Tuning an antibody against a Moorena acyltransferase

The starting design is an antibody Fv set against an acyltransferase from an unclassified Moorena, possibly a single domain of it. Every structure and binding effect here is a computer prediction rather than a measurement.

Target: MRCTRCHIQTHPGSSITIGNGTRIHTRSEVKGDVAIGNSVCCAANVFISSGRHMYDYVPELTINEQDQKYLEDHGKNYSNPIVISDNCWLGINVVVTEGITIGSGCVIGANTVATKNIPPYSVAGGVPAKVLKKRLP

Starting design: VH: QVQLQQSGAELMKPGASVKISCKATGYTFTDSFMEWVKQRPGHGLEWIGEIYPEYGITHYNEKFKGKATFTADKSSNTAYMQLSSLTSEDSAVYYCARVDDEYDFFAQYWGQGTSVTVSS VL: DIKMTQSPSSMYASLGERVTITCKASQDIFQVLNWFQQKPGKSPKTLIYRASKLADGVPSRFSGSGSGQDYSLTISSLEYEDMGIYYCLQGLRRPYTFGSGTKLEIK

Structure prediction before any mutation:
């Protein structure tokens, strides 16, 4: 794994694994519970986070208060693991949100926000991401 | 409605080869991997490997490399597994399986199973 | 290879009891874990996917939980039709690996 000027951060009770030959470029962030496979290329400024703020846990409380209460109740911050499978290319400024799997061999276009699982060997793009075509004819 | 229909039971001699088919209906055959699983009587389940039909990309459990060979026919929506050089240890029920939604790496849908019996 | 240690290997329980079956992975599998039920002579049936999500058509008495390396399947109130063998499976890293199974019998 190679990470140049990027940020890889776990929280109490979370973990990150990154496979062989994977490169994560400048200004990229990987936070929470994230499994990244082998030979993945993350371009610059990619954001991968398995967490989110609690806005729906105890709605009468502030966001910070809900986060703290969630941590007290569960012993760890909210996290819904992300899996990025082998041989993916994530373009510049891609965002990957909590709880999704990007299948093997995917190409995710620049400025894409991936909010749902993406099947293997897909080319996906947009906000929210949609599968545009299969990677090879 | 997704269905995986496997070929029928096979009675084989040691040293022979057998080819098991798995026909998919009610689903886009080329959108996901087709998984193959072995179950021997009194034993658990073993993952044999998988094929991505669109590109013919295969991954094998090392234990079955050289034993199993996967192919797929996109025109008939059928995946195949060939088992070679059969021995009594190959006597088992073999399943095909497929993820349709969520892509959580294993089967929402299973074939009915194909029994292979290898006798002397 | 990721080893899945499933326990117990077999158990007897009474109708209406709460039943819990566990799987431990040899490393973090990021909740990429399925539970299957297999009745005699039948193909496996998916009960739970992604550790905690209930598959379509599965009774709500089944639930899954866990994270990291430790996972469990719970049947809140055992019914006669729940007899069979239960398997976990990790789908994070190839080769995908099953637990050894738990045979559930009703007394």
């Amino acid at each position: 794994m190679r990470c140049t000027r990027c940020h890889i951060q776990t929280h109490p009770g979370s973990s990150i694994t990154i496979g062989n030959g994977t490169r994560i470029h400048t200004r990229s962030e990987v936070k929470g519970d994230v499994a990244i496979g082998n030979s993945v290329c993350c371009a610059a400024n990619v954001f991968i986070s398995s967490g989110r703020h609690m806005y729906d846990y105890v709605p009468e409380l502030t966001i910070n208060e809900q986060d703290q209460k969630y941590l007290e109740d569960h012993g760890k911050n909210y996290s819904n693991p992300i899996v990025i499978s082998d041989n993916c290319w994530l373009g510049i400024n891609v965002v990957v949100t909590e709880g999704i799997t990007i299948g093997s061999g995917c190409v995710i276009g620049a400025n894409t926000v991936a909010t749902k699982n993406i099947p293997p060997y897909s080319v996906a793009g947009g906000v929210p991401a949609k599968v545009l075509k299969k990677r090879l004819p | 409605q997704v269905q995986l229909q496997q070929s029928g039971a096979e009675l084989m001699k040691p040293g022979a080869s057998v080819k098991i088919s798995c026909k998919a209906t009610g689903y886009t055959f080329t959108d996901s991997f087709m998984e193959w699983v072995k179950q021997r009587p009194g034993h658990g389940l073993e993952w044999i490997g998988e094929i991505y039909p669109e590109y013919g990309i295969t991954h094998y459990n090392e234990k079955f490399k050289g034993k199993a060979t996967f192919t797929a026919d996109k025109s008939s929506n059928t995946a195949y597994m060939q088992l070679s050089s059969l021995t009594s240890e190959d006597s088992a029920v073999y399943y095909c399986a497929r993820v349709d939604d969520e892509y959580d790496f294993f089967a929402q849908y299973w074939g009915q199973g194909t029994s292979v019996t290898v006798s002397s | 290879d990721i080893k899945m240690t499933q326990s117990p290997s077999s158990m007897y329980a009474s109708l209406g009891e709460r039943v819990t079956i566990t799987c431990k992975a040899s490393q973090d599998i990021f909740q990429v874990l399925n539970w299957f039920q297999q009745k005699p002579g039948k193909s496996p049936k998916t009960l739970i996917y992604r550790a905690s999500k209930l598959a379509d058509g599965v009774p709500s008495r089944f639930s899954g939980s866990g994270s990291g390396q430790d996972y469990s399947l719970t049947i809140s109130s055992l019914e006669y039709e729940d007899m069979g063998i239960y398997y976990c499976l990790q789908g994070l890293r190839r080769p995908y690996t099953f637990g050894s199974g738990t045979k559930l019998e009703i007394k």

Numbering runs sequentially along each chain. Heavy-chain Phe33, Tyr52, Tyr55 and Ile57 gather around a target loop carrying Pro120 and Tyr121, while CDR-H3 reaches target Asn117. Light-chain Phe30 and Leu92 lie against neighbouring target strands. This design is the current lead to begin with.

Problem: What is the predicted outcome of heavy-chain Phe105Gly with light-chain Asp28Gly and Leu92Phe?

Solution: A large reduction, with no reliable pose. Light-chain Asp28 had hydrogen-bonded to target Ser15, and Leu92 had rested on target Val83. Heavy-chain Phe105 had no lasting target contact, but glycine there may loosen CDR-H3.

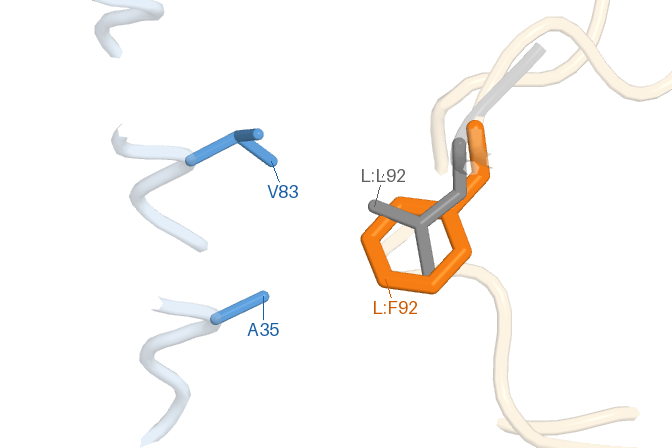
Light-chain Leu92Phe near target Ala35 and Val83, with the old side chain gray, the new one orange and the target blue. In every panel, a dashed line is a polar contact in that particular model; the description keeps to bonds found in a majority of the models.

Problem: Do heavy-chain Tyr52Glu and Asp104Leu with light-chain Phe30Tyr make predicted binding tighter, looser or the same?

Solution: Far looser, and the docking becomes uncertain. Heavy-chain Tyr52 had covered target Pro120 and Tyr121, rings that probably suit glutamate poorly. Light-chain Phe30 had spanned a broad target patch from Ser15 to Pro81, while heavy-chain Asp104 only grazed the target.

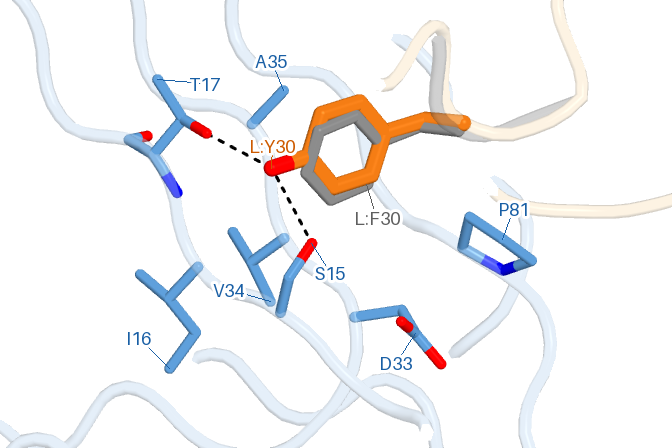
Light-chain Phe30Tyr near target Thr17, Asp33 and Ala35.

Problem: Is predicted binding preserved, improved or reduced by heavy-chain Tyr52Asp and Tyr103Glu with light-chain Arg50Lys?

Solution: Greatly reduced, with no dependable placement. Acids replace two tyrosines that leaned on target Pro120. Lysine keeps the charge of light-chain Arg50, but may not reproduce its hydrogen bonds to target Thr101 and the Pro81 backbone.

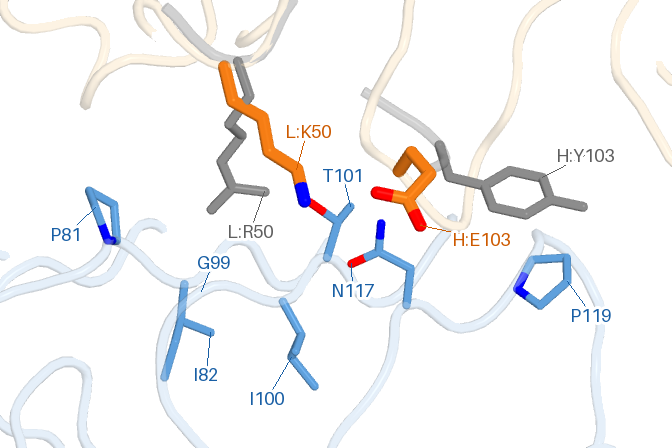
Light-chain Arg50Lys and heavy-chain Tyr103Glu, overlaid on the earlier pose, near target Pro81, Thr101 and Asn117.

Problem: With heavy-chain Glu54Asp and Tyr55Met plus light-chain Leu92Tyr, is the design predicted to bind more tightly than the current lead?

Solution: No, much less tightly, and no clear pose emerges. Heavy-chain Tyr55 had lain against target Tyr121 and Leu136, while Glu54 had no stable contact. Tyrosine at light-chain 92 may crowd target Val83, though no change is tested alone.

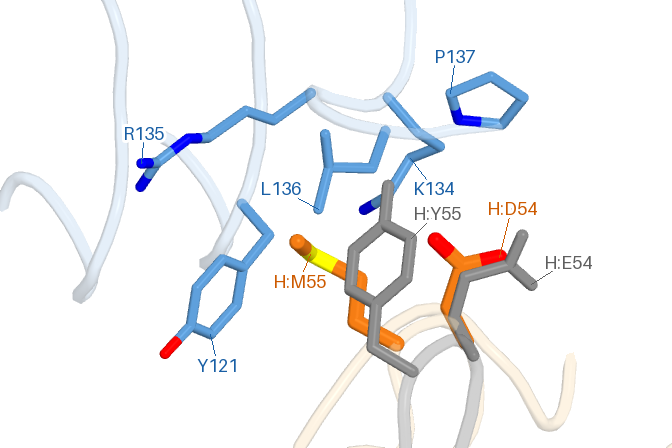
Heavy-chain Tyr55Met and Glu54Asp, overlaid on the earlier pose, near target Tyr121, Lys134 and Leu136.

Problem: Do heavy-chain Asp31Lys, Phe33Asn and Tyr55His reduce predicted binding?

Solution: Yes, and the antibody docks differently. Heavy-chain positions 33 and 55 leave target Tyr121: Asn33 bonds to the backbone of target Glu72 and Asp73, and His55 meets target Pro12. The heavy-chain Lys31 backbone bonds to target Lys76. Losing nonpolar cover probably weakens the original site.

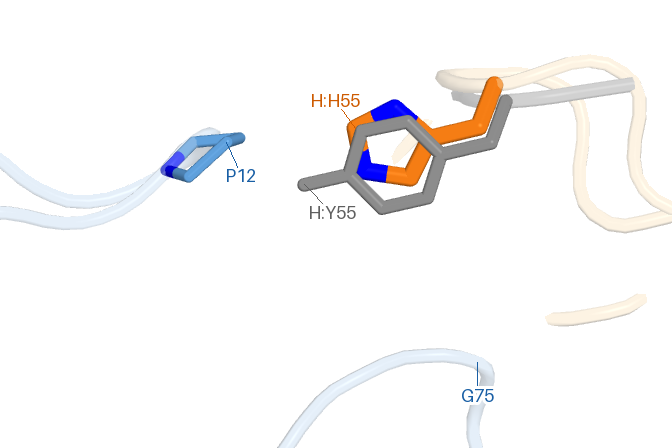
Heavy-chain Tyr55His near target Pro12 and Gly75, with the old binder overlaid on the new pose.

Problem: How would you characterise predicted binding after heavy-chain Tyr52Phe with light-chain Asp28Ser and Arg50Ser?

Solution: Impaired. Heavy-chain Phe52 still covers target Pro120 and Tyr121, but lacks tyrosine's hydrogen bonds to target Lys134 and the Pro120 backbone. Light-chain Ser28 only brushes target Ser15, and Ser50 seems too short to replace arginine's bonds. The heavy-chain Glu102 backbone also releases target Asn117.

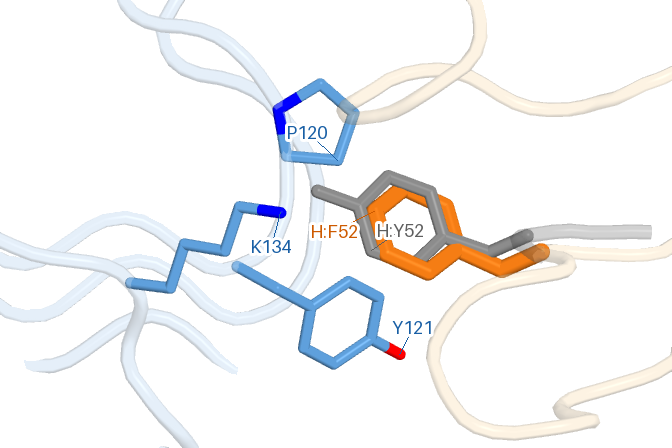
Heavy-chain Tyr52Phe near target Pro120, Tyr121 and Lys134.

Problem: What is the predicted outcome of heavy-chain Glu102Lys with light-chain Arg93Tyr?

Solution: A large reduction. Heavy-chain Lys102 retains the backbone bond to target Asn117, and light-chain Tyr93 adds a hydrogen bond to target Thr17, which arginine hardly reached. These contacts do not explain the drop.

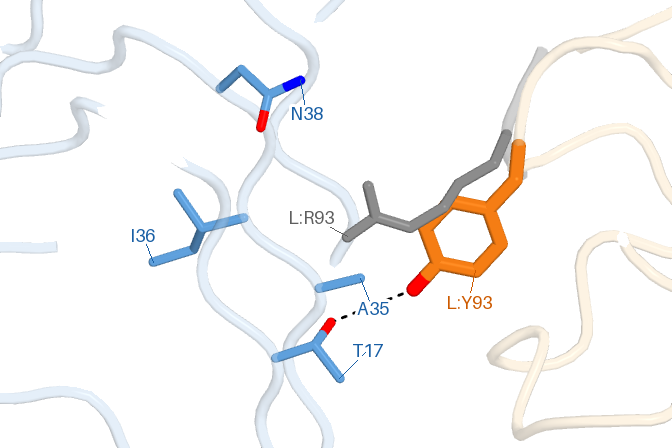
Light-chain Arg93Tyr near target Thr17, Ile36 and Asn38.

Problem: What is the predicted verdict on light-chain Asp28Tyr and Phe30Leu: tighter, looser or the same?

Solution: Much looser. Light-chain Tyr28 rests on target Ser15 without aspartate's hydrogen bond, and Leu30 no longer reaches target Ser15 or Thr17. Light-chain Arg93 gains a bond to target Thr17, but heavy-chain Glu102 loses its bond to target Asn117.

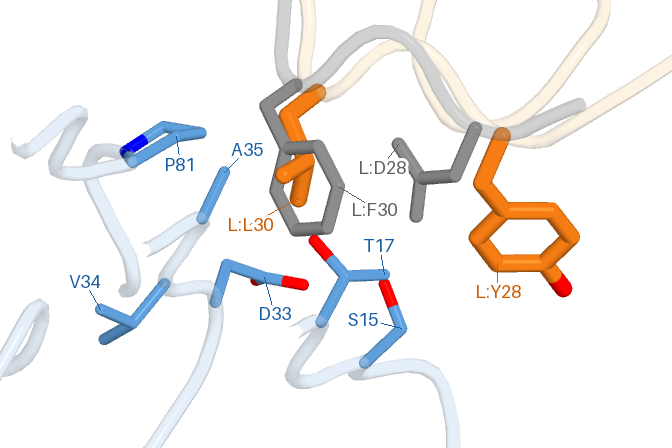
Light-chain Phe30Leu and Asp28Tyr near target Ser15, Thr17 and Asp33.

Problem: Following heavy-chain Asp31Thr and light-chain Phe30Leu, is predicted binding preserved, improved or reduced?

Solution: Sharply reduced, without a trustworthy pose. Heavy-chain Asp31 had only skimmed the target around Lys134. Both designs with light-chain Leu30 fare badly, hinting that leucine fits this partly polar patch poorly.

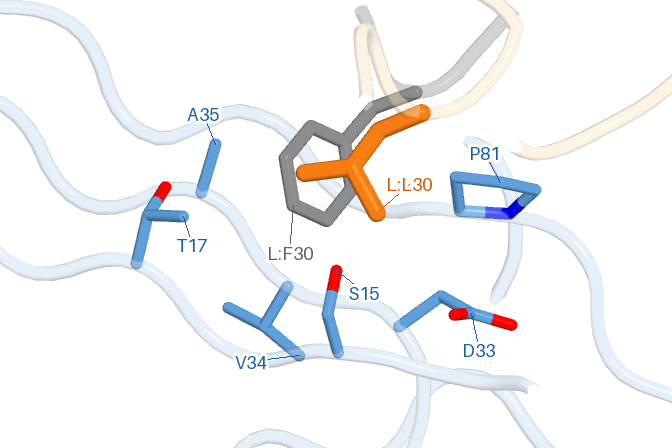
Light-chain Phe30Leu near target Thr17, Asp33 and Ala35.

Problem: Are heavy-chain Tyr52Leu and Ile57Thr predicted to give tighter binding than the current lead?

Solution: No, far weaker binding, with the pose unresolved. Both original residues pressed on target Tyr121. Leucine lacks a flat ring and threonine is smaller and more polar, so that cover probably thins.

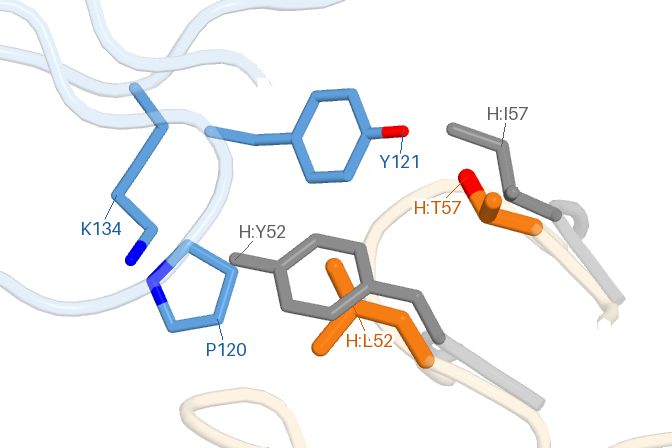
Heavy-chain Tyr52Leu and Ile57Thr near target Pro120 and Tyr121.

Problem: Do heavy-chain Tyr52Phe, Tyr55Phe and Asp101Thr reduce predicted binding?

Solution: No, they increase it, and all three carry forward into the current lead. Both phenylalanines give up hydrogen bonds but keep their packing, with heavy-chain Phe55 touching target Tyr121 and the stretch from Lys134 to Pro137. Heavy-chain Asp101 had no steady contact, whereas its replacement leans on target Pro119 and takes over the backbone bond to target Asn117 from heavy-chain Glu102. Light-chain Arg50 also settles against target Gly99. The credit cannot be divided, but the two hydroxyls appear dispensable here.

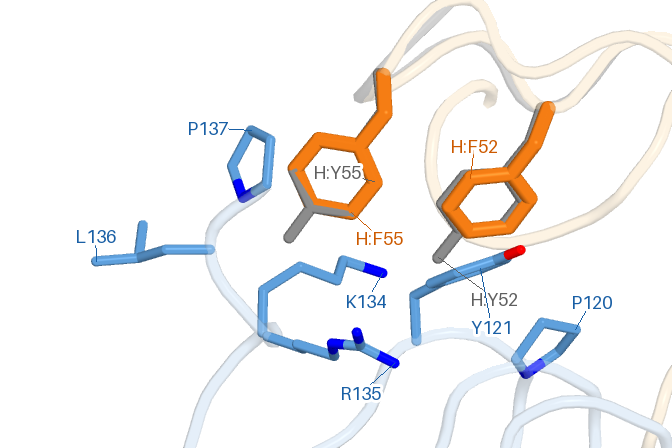
Heavy-chain Tyr55Phe and Tyr52Phe near target Pro120, Tyr121 and Leu136.

Problem: How would you characterise predicted binding after heavy-chain Phe52Asn, Phe55Tyr and Asp104Pro?

Solution: Severely impaired, with no settled pose. Asparagine removes the ring over target Pro120 and Tyr121, and proline cannot make the side-chain hydrogen bond that heavy-chain Asp104 can offer target Thr101. Heavy-chain Tyr55 served in the starting design, making it a less likely cause.

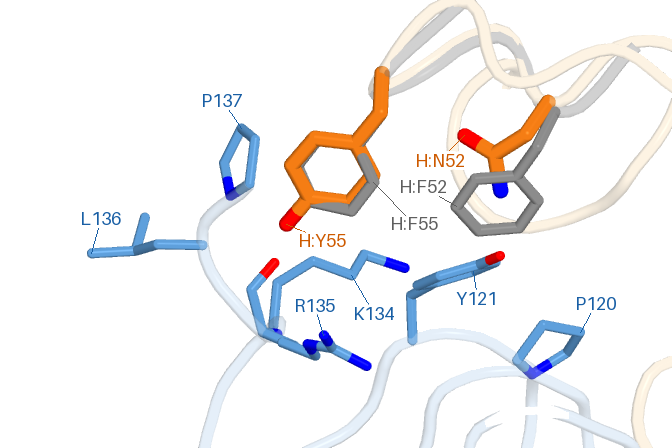
Heavy-chain Phe55Tyr and Phe52Asn, overlaid on the earlier pose, near target Pro120, Tyr121 and Leu136.

Problem: What is the predicted outcome of heavy-chain Ile57Gly and Glu102Gln with light-chain Arg50Trp?

Solution: A steep reduction, leaving the docking in doubt. Glycine removes the side chain that met target Tyr121, and bulky tryptophan may not fit where arginine reached target Pro81 and Gly99. Heavy-chain Glu102 had only a glancing contact.

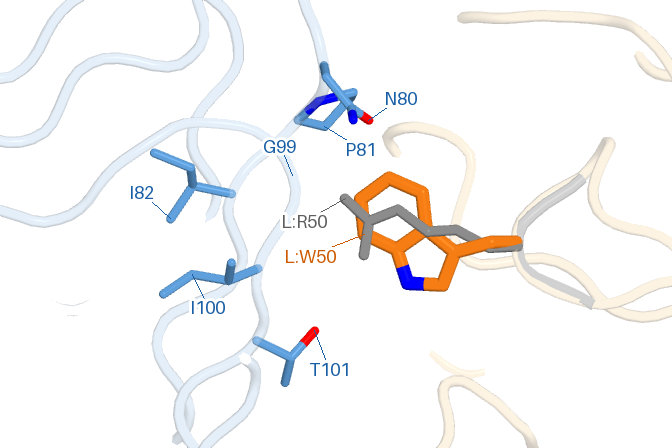
Light-chain Arg50Trp, overlaid on the earlier pose, near target Pro81, Gly99 and Thr101.

Problem: Do heavy-chain Phe55Met and light-chain Phe30His make predicted binding tighter, looser or the same?

Solution: Tighter, and both join the current lead. Light-chain His30 covers less than phenylalanine but hydrogen-bonds to target Thr17 and Asp33, plausibly a better match for those polar groups. Heavy-chain Met55 still touches target Tyr121 and Leu136, and heavy-chain Asp104 now packs against target Thr101. Methionine's earlier poor showing may therefore reflect the changes accompanying it.

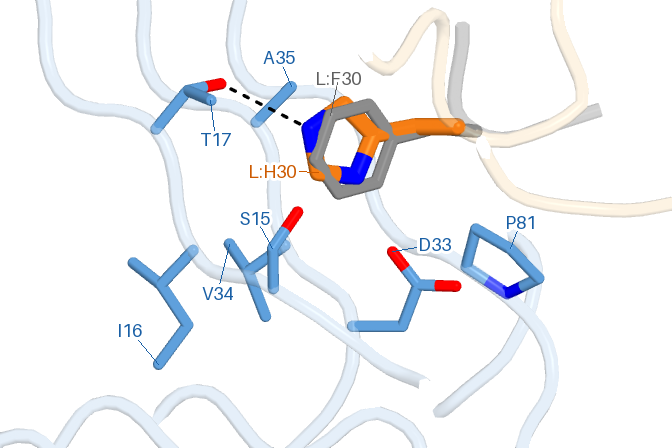
Light-chain Phe30His near target Thr17, Asp33 and Ala35.

Problem: Is predicted binding preserved, improved or reduced by heavy-chain Phe33Ile and Glu102Asp with light-chain Leu92Ile?

Solution: Greatly reduced. Light-chain Ile92 keeps target Ala35 and Val83, but heavy-chain Ile33 loses target Tyr121, Phe52 slips off target Pro120, and Asp102 makes no lasting contact. Light-chain Arg94 loses its bond to target Ser104, and heavy-chain Asp104 its packing on target Thr101. The heavy-chain Thr101 backbone bonds to target Asn117, apparently too little compensation.

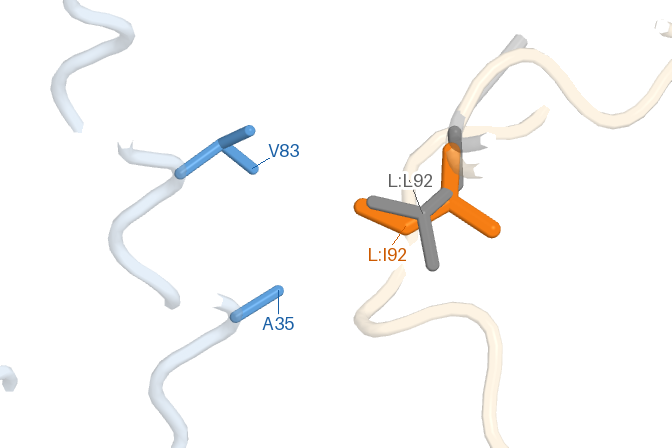
Light-chain Leu92Ile near target Ala35 and Val83.

The best design overall carries heavy-chain Tyr52Phe, Tyr55Met and Asp101Thr with light-chain Phe30His. It has a confidently modelled interface and is predicted to bind better than the start.

Final design: VH: QVQLQQSGAELMKPGASVKISCKATGYTFTDSFMEWVKQRPGHGLEWIGEIFPEMGITHYNEKFKGKATFTADKSSNTAYMQLSSLTSEDSAVYYCARVDTEYDFFAQYWGQGTSVTVSS VL: DIKMTQSPSSMYASLGERVTITCKASQDIHQVLNWFQQKPGKSPKTLIYRASKLADGVPSRFSGSGSGQDYSLTISSLEYEDMGIYYCLQGLRRPYTFGSGTKLEIK

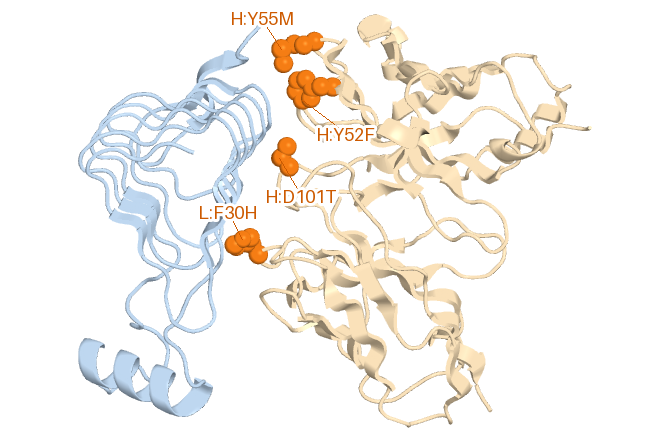
The final complex, with the target pale blue, the binder pale orange and changed side chains as orange spheres.

Because changes came in groups, preferences at single positions remain inferences. Around target Pro120 and Tyr121, the predictions favor aromatic rings at heavy-chain 33 and 52, backed by nonpolar Met55 and Ile57. Heavy-chain threonine at 101 suits target Pro119, and Asp104 bonds to target Thr101 and Asn117.

On the light chain, they favor His30 against target Thr17 and Asp33, Leu92 against target Ala35 and Val83, and the hydrogen bonds of Asp28 and Arg50. Salt bridges join heavy-chain Asp31 to target Lys134 and light-chain Arg94 to target Asp86. The predictions discourage non-aromatic residues at heavy-chain 33 and 52, smaller ones at heavy-chain 57, leucine at light-chain 30, large rings at light-chain 92, and replacing light-chain Arg50.